An arginine projects from a helix of the target, a peptidase M15C domain-containing protein from Mycolicibacterium fortuitum, and meets a glutamate, an isoleucine and a tyrosine of the starting nanobody. The structures and binding effects described here are model predictions, and experiments might show otherwise.

Target: MVGDVIGIFEDLYSVRFPVEKMRTVDHYPRAADELSMEDNNTSAFNCRPLPSGSWSLHAYGRAVDINPLVNPYISATGDLQPVTARAYLDRTRTDQGMIRDGDVVVRTFAARGWRWGGHWRDPIDYQHFERR

Starting binder: QVQLVESGGGLVQAGGSLRLSCAASGRTDSIVEMGWFRQAPGKERDIVAAILIPTGRAYYADSVKGRFTISRDNAKNTVYLQMNSLKPEDTAVYYCNANSVDDRTRRYVSSWGQGTQVTVSS

Here is the predicted structure of the unmutated complex.
């Protein structure tokens, strides 16, 4: 799993996709996801439980979140994370590091068997890629 | 700017094979991905296969996985699509696509070929 994640980031580098920053979860007070997302922090490993009490795919190295400020999460009830990402709900913007349907970055992940959360409905997760 | 020229389309019986070629010219040093899309009458243009030019890593649509193979020859700036076990539903115009990086804007810019017809008879 670690080797798979390293390979993804090597491929993103080769196609020149801009990742703003990748700080460990320890950089943020009490490992707060909202602060990390507001800082546009890309994350791959995070040992936090889901609200259901089970471990997320991030804990197993099977999920990554890319540039989460410019690629926000929208819950099934319409809740935006991070809350400061309202401007980035407009997916026609051209800000660096935004992920859109049909982009090279989506195919870069798909070539390694990873799926994009931006294709989901309820929730929509524009930052999220996972391999099950 | 990038110009793309496809070749290799034609008429083939079901179960047969074809090999498409796409030669790139112009500013080829900025190309990071090349691939093939197809469009059947009345349908949208769909991805078929793509290859990352720097690494050679390939992506395939589920409908062609195991039957089609994309490959590259970086010295010739050319990609190939080997299409085996062809089915009537593979009938479409096949378009070569290249995605390049504009270093100033850091955006991907797509270039497209003119398309080549592939017809698979039953």
């Amino acid at each position: 799993m670690v080797g798979d994640v390293i390979g993804i980031f090597e491929d993103l580098y080769s196609v020149r996709f801009p990742v703003e920053k990748m700080r460990t979860v320890d950089h943020y007070p009490r490992a707060a996801d909202e602060l990390s997302m507001e800082d546009n922090n890309t994350s791959a490993f995070n040992c936090r439980p889901l609200p259901s009490g089970s471990w997320s795919l991030h804990a197993y190295g099977r999920a990554v979140d890319i540039n989460p400020l410019v690629n926000p999460y929208i819950s099934a009830t319409g809740d935006l994370q991070p809350v400061t990402a309202r401007a980035y709900l407009d997916r026609t913007r051209t800000d660096q590091g935004m992920i859109r349907d049909g982009d090279v970055v989506v195919r870069t992940f798909a070539a390694r068997g990873w799926r994009w959360g931006g294709h989901w409905r309820d929730p929509i997760d524009y930052q999220h890629f996972e391999r099950r | 700017q990038v110009q793309l020229v496809e070749s290799g389309g034609g008429l083939v019986q079901a179960g047969g094979s074809l090999r498409l070629s796409c030669a790139a010219s112009g500013r080829t040093d900025s190309i990071v991905e090349m691939g093939w899309f197809r469009q059947a009458p009345g349908k949208e243009r769909d991805i078929v296969a793509a290859i990352l030019i720097p690494t050679g890593r390939a992506y395939y649509a589920d409908s062609v996985k195991g039957r089609f193979t994309i490959s590259r020859d970086n010295a010739k700036n050319t990609v190939y699509l080997q299409m085996n076990s062809l089915k009537p539903e593979d009938t479409a115009v096949y378009y070569c696509n290249a995605n390049s990086v504009d270093d100033r804007t850091r955006r991907y810019v797509s270039s497209w070929g003119q398309g080549t017809q592939v017809t698979v008879s039953s």

That arginine is target R107. Numbering runs sequentially along each chain, without an antibody scheme. Substitutions are made in the working design, the best binder so far.

Does the V32->F variant bind the target more tightly than the starting design?

Prediction: No, far less tightly. V32 in CDR1 rests against target V15. With phenylalanine, no reliable binding mode emerges, suggesting too little room for a ring.

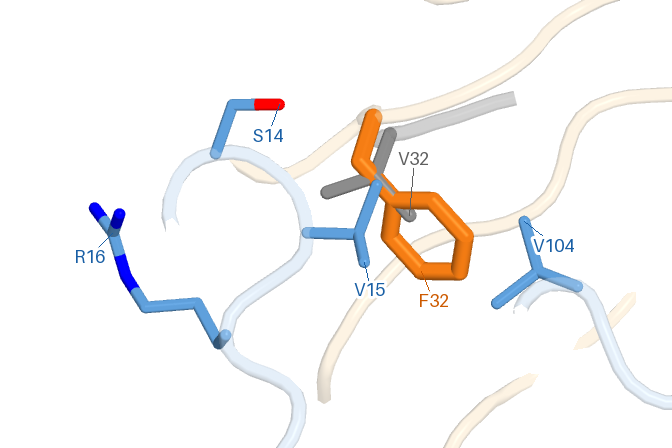
V32->F, with the old side chain gray, the new one orange, and target S14, V15, R16 and V104 blue. Throughout, dashed lines are the polar contacts of just the one model drawn; the text counts only contacts that most of the models share.

Does Y108->N weaken or strengthen the association with the target?

Prediction: It weakens it greatly. Y108 in CDR3 hydrogen-bonds to the backbone of target V15 and lies against target V104. Asparagine leaves the binder's placement uncertain, probably because it cannot cover this nonpolar surface.

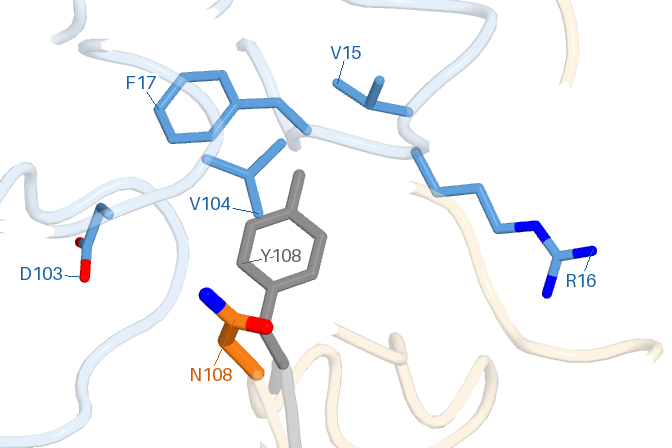
Y108->N beside target V15, F17 and V104.

What does P54->W do to binding?

Prediction: It leaves binding about unchanged. Either residue at this CDR2 position touches target S14. Binder T55 and R57 gain contacts with target D11, but without net benefit, so proline stays.

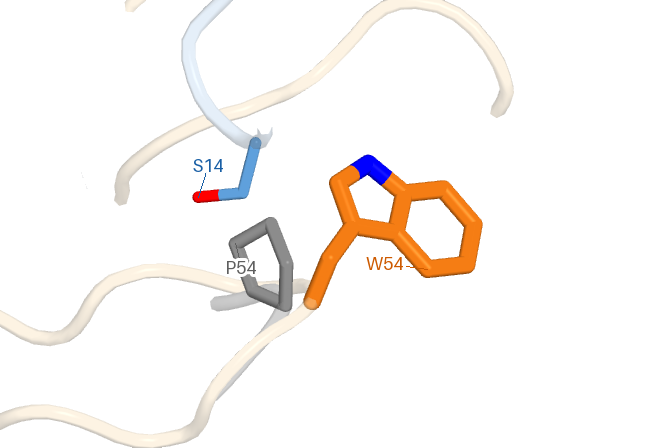
P54->W beside target S14.

If L52->E goes into the binder, is the complex more or less stable?

Prediction: Far less stable. L52 in CDR2 sits against target D11 and V15, and the variant has no dependable pose. A carboxylate is likely unwelcome between another acid and a nonpolar side chain.

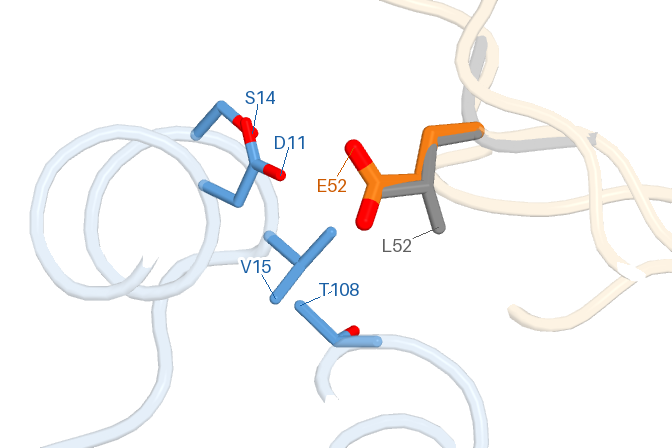
L52->E, overlaid on the earlier design's pose, with target D11 and V15.

How does D103->S fare against the working design?

Prediction: About equally, so it is not adopted. Binder D103 in CDR3 forms a salt bridge with target R16, while serine makes no lasting contact. The bridge apparently contributes little.

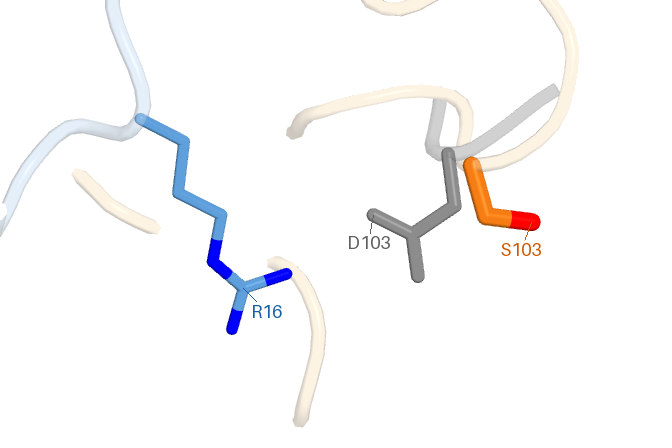
D103->S beside target R16.

Does the A50->D variant bind more tightly than the working design?

Prediction: No, less tightly. A50 in CDR2 only grazes target R107. Aspartate offers a complementary charge, yet the binder cannot be placed confidently. It may crowd the arginine, which already pairs with binder E33.

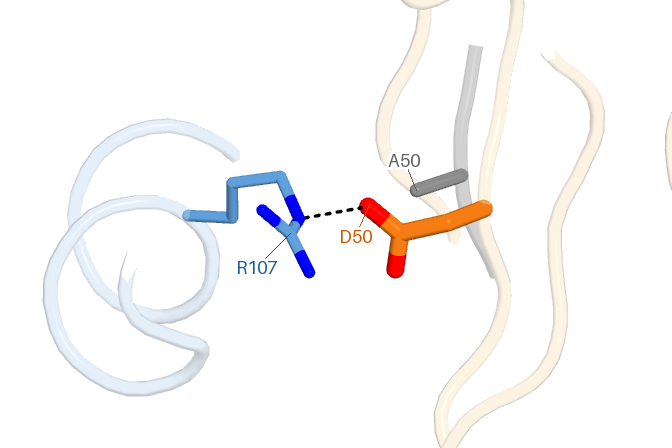
A50->D beside target R107.

Does Y108->D weaken or strengthen the association?

Prediction: It weakens it greatly. As with asparagine, tyrosine's contacts with target V15 and V104 give way to an uncertain pose. Short polar side chains seem poorly suited here, charged or not.

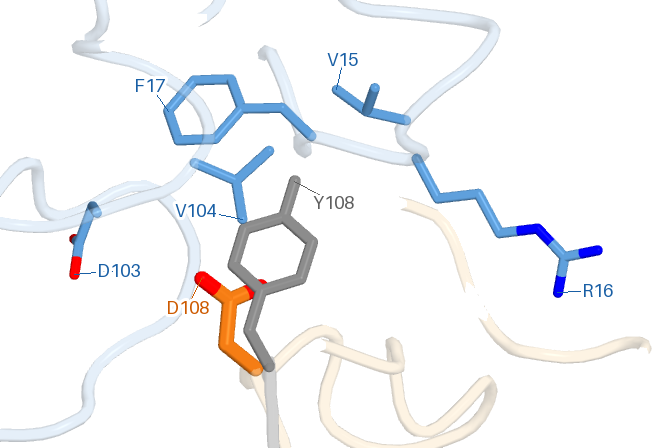
Y108->D beside target V15, F17 and V104.

What do L52->Y and N99->A together do to binding?

Prediction: They impair it severely. L52 touches target D11 and V15, and N99 in CDR3 touches target V104, but the variant finds no convincing fit. Added bulk at 52, a gap at 99, or both could be responsible.

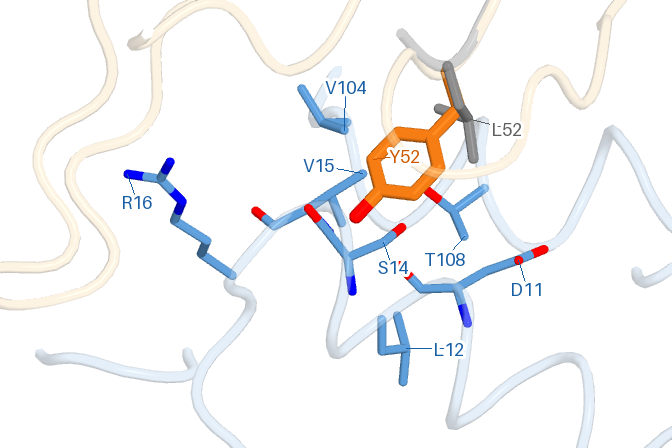
L52->Y, overlaid on the earlier design's pose, with target D11, V15 and T108.

With T55->Y, is the complex more or less stable?

Prediction: Less stable. T55 in CDR2 brushes target D11 and S14. Tyrosine settles against that serine while binder L52 loses contact with target D11, so the ring may displace the loop.

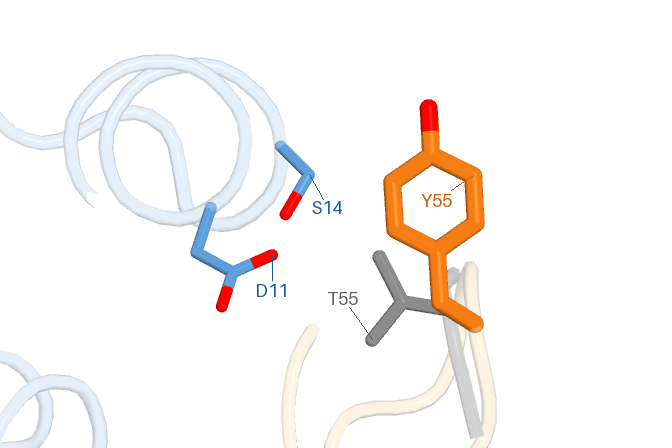
T55->Y beside target D11 and S14.

How does the binder's R107->L variant fare?

Prediction: It fares better, becoming the working design. This CDR3 arginine touches target T94 but lies near the like-charged target R100. Leucine keeps the T94 contact and reaches target Q96, and removing the charge probably relieves repulsion.

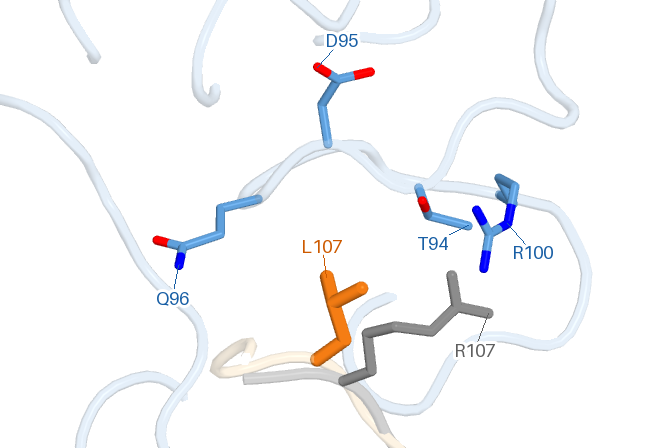
R107->L beside target T94, Q96 and R100.

Does the D102->N variant bind more tightly than the working design?

Prediction: No, about as tightly. Neither residue at this CDR3 position makes persistent contact with the target, and aspartate stays.

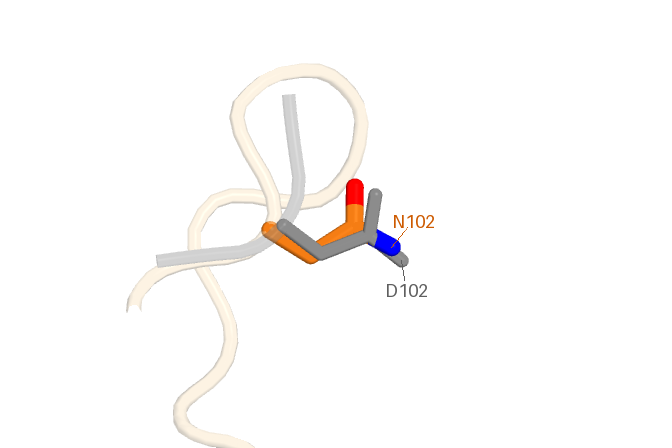
D102->N, with no target residue close enough to draw.

Do V32->S and Y59->Q together weaken or strengthen the association?

Prediction: They weaken it greatly. In the working design, V32 meets target V15 and R16, while Y59 in CDR2 lies against target R107 and A110. The variant has no reliable pose. Both substitutions remove nonpolar surface, and either could account for the loss.

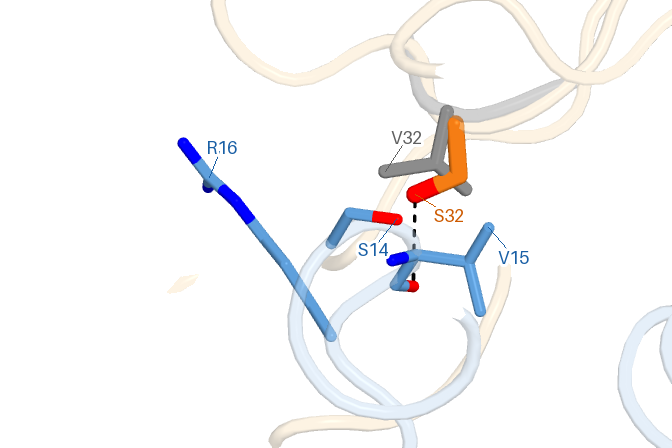
V32->S beside target S14, V15 and R16.

What does P54->G do to binding?

Prediction: It enhances binding and is carried forward. Glycine only skims target S14, where proline rests, while binder T55 gains a hydrogen bond to target D11 and both T55 and R57 press against that aspartate. Tryptophan brings the same gains without benefit, so these contacts alone do not explain the result. Glycine's flexibility may let the loop make them with less strain.

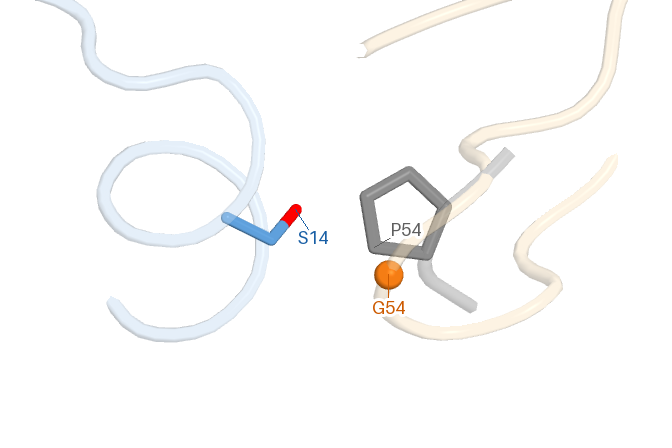
P54->G beside target S14.

If R106->L and Y108->F both go into the binder, is the complex more or less stable?

Prediction: More stable, and both join the working design. In CDR3, L106 keeps arginine's contact with target Q96 and adds target P18. F108 gives up tyrosine's hydrogen bond but touches target F17 and V105 as well as V15 and V104. Around target R16, binder D103 gains a salt bridge, while binder D29 loses a backbone hydrogen bond and V32 a contact. Broader nonpolar packing plausibly explains the improvement, though neither substitution can be credited alone.

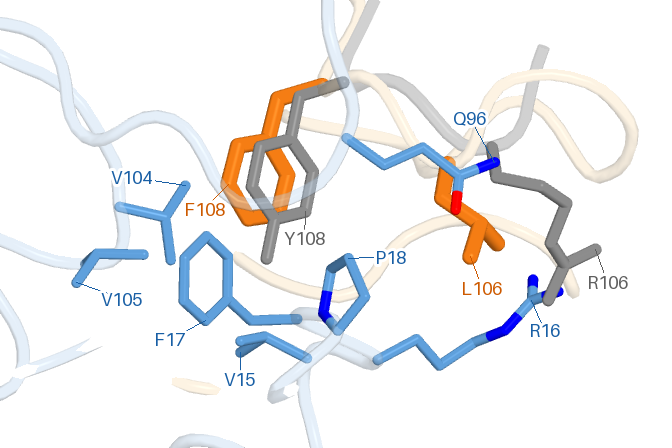
R106->L and Y108->F among target V15, F17, P18, Q96, V104 and V105.

How does R57->K fare against the working design?

Prediction: About equally, so arginine stays. Lysine at this CDR2 position loses the salt bridge to target D11 but still touches target D11 and A111, and remains near the positive target R112, now touching it. This bridge also appears dispensable.

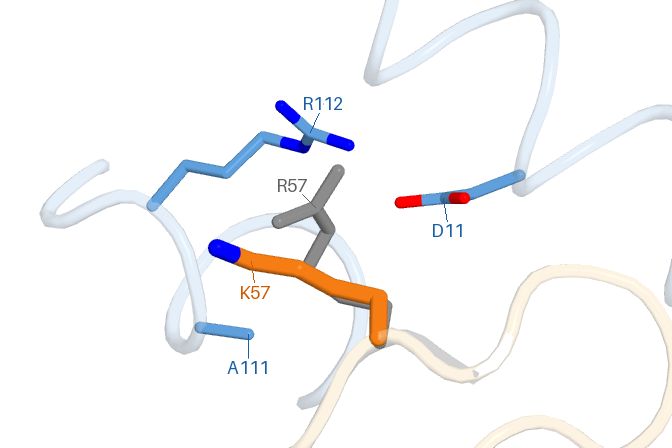
R57->K beside target D11, A111 and R112.

Does a design with L52->W and R57->V bind more tightly?

Prediction: No, far less tightly. L52 and R57 together cover target D11, V15 and A111, and the variant cannot be placed with confidence. Tryptophan may be too large or valine too short, but their effects are not separated.

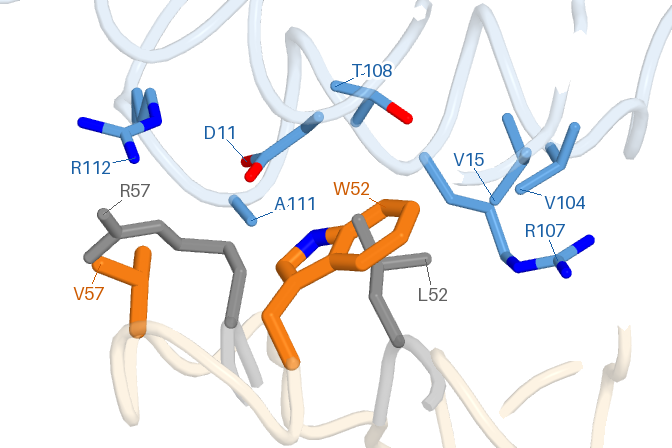
L52->W and R57->V near target D11, V15, A111 and R112.

Does F108->Q weaken or strengthen the association?

Prediction: It weakens it. Glutamine touches target V104 and hydrogen-bonds to its backbone, but loses target V15, F17 and V105. The polar bond apparently cannot repay the lost packing.

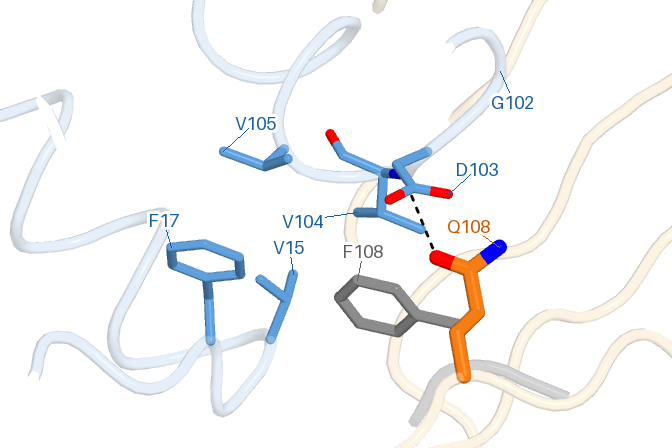
F108->Q among target V15, F17, V104 and V105.

What does F108->L do to binding?

Prediction: It impairs binding. Of the ring's partners, leucine retains only target V104. The binder also loses its D103 bridge to target R16 and its L106 contact with target P18, despite gaining contacts with target R112 and Q96. Hydrophobicity alone seems insufficient without the ring's reach.

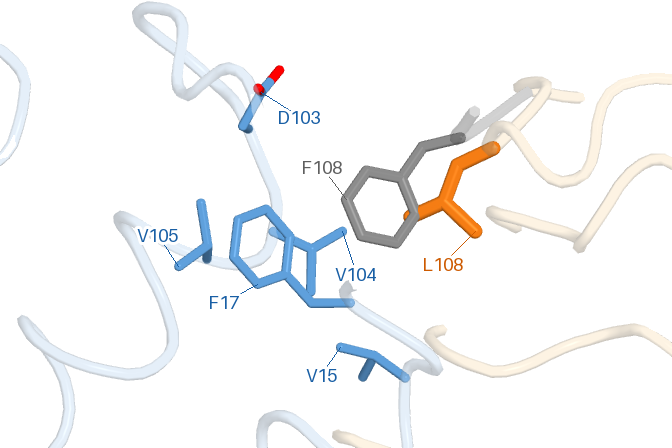
F108->L among target V15, F17, V104 and V105.

The best design overall carries P54->G, R106->L, R107->L and Y108->F. It has a confidently modelled interface and is predicted to bind far better than the start.

Final binder: QVQLVESGGGLVQAGGSLRLSCAASGRTDSIVEMGWFRQAPGKERDIVAAILIGTGRAYYADSVKGRFTISRDNAKNTVYLQMNSLKPEDTAVYYCNANSVDDRTLLFVSSWGQGTQVTVSS

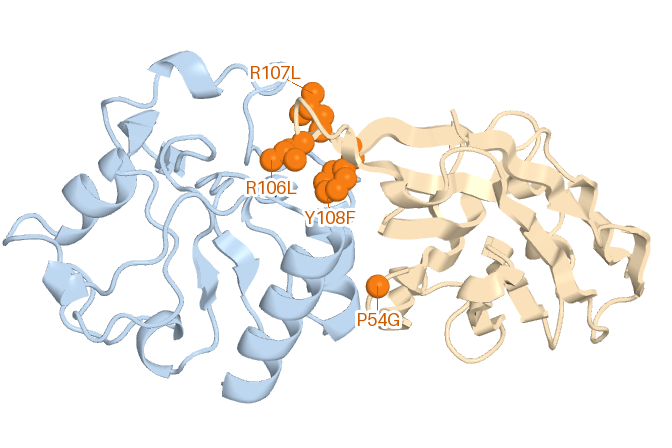
The final complex, with the target pale blue, the binder pale orange, and side chains that differ from the start as orange spheres.

Against this target, the predictions favor an aromatic ring at binder position 108, where phenylalanine reaches target V15, F17, V104 and V105. They favor leucine over arginine at binder 107, near target R100, and leucine at 106 when paired with F108. Around target V15 and D11, they favor keeping the modest aliphatic side chains of binder V32 and L52, with glycine at 54 and threonine at 55. Binder E33, I47 and Y59 surround target R107 in the final model, although none is tested alone.

The salt bridges from binder R57 and D103 appear to matter less than nonpolar fit. The predictions argue against acids at binder 50 and 52, bulky rings at 32 and 55 (and possibly 52), and smaller or nonaromatic polar replacements for the ring at 108.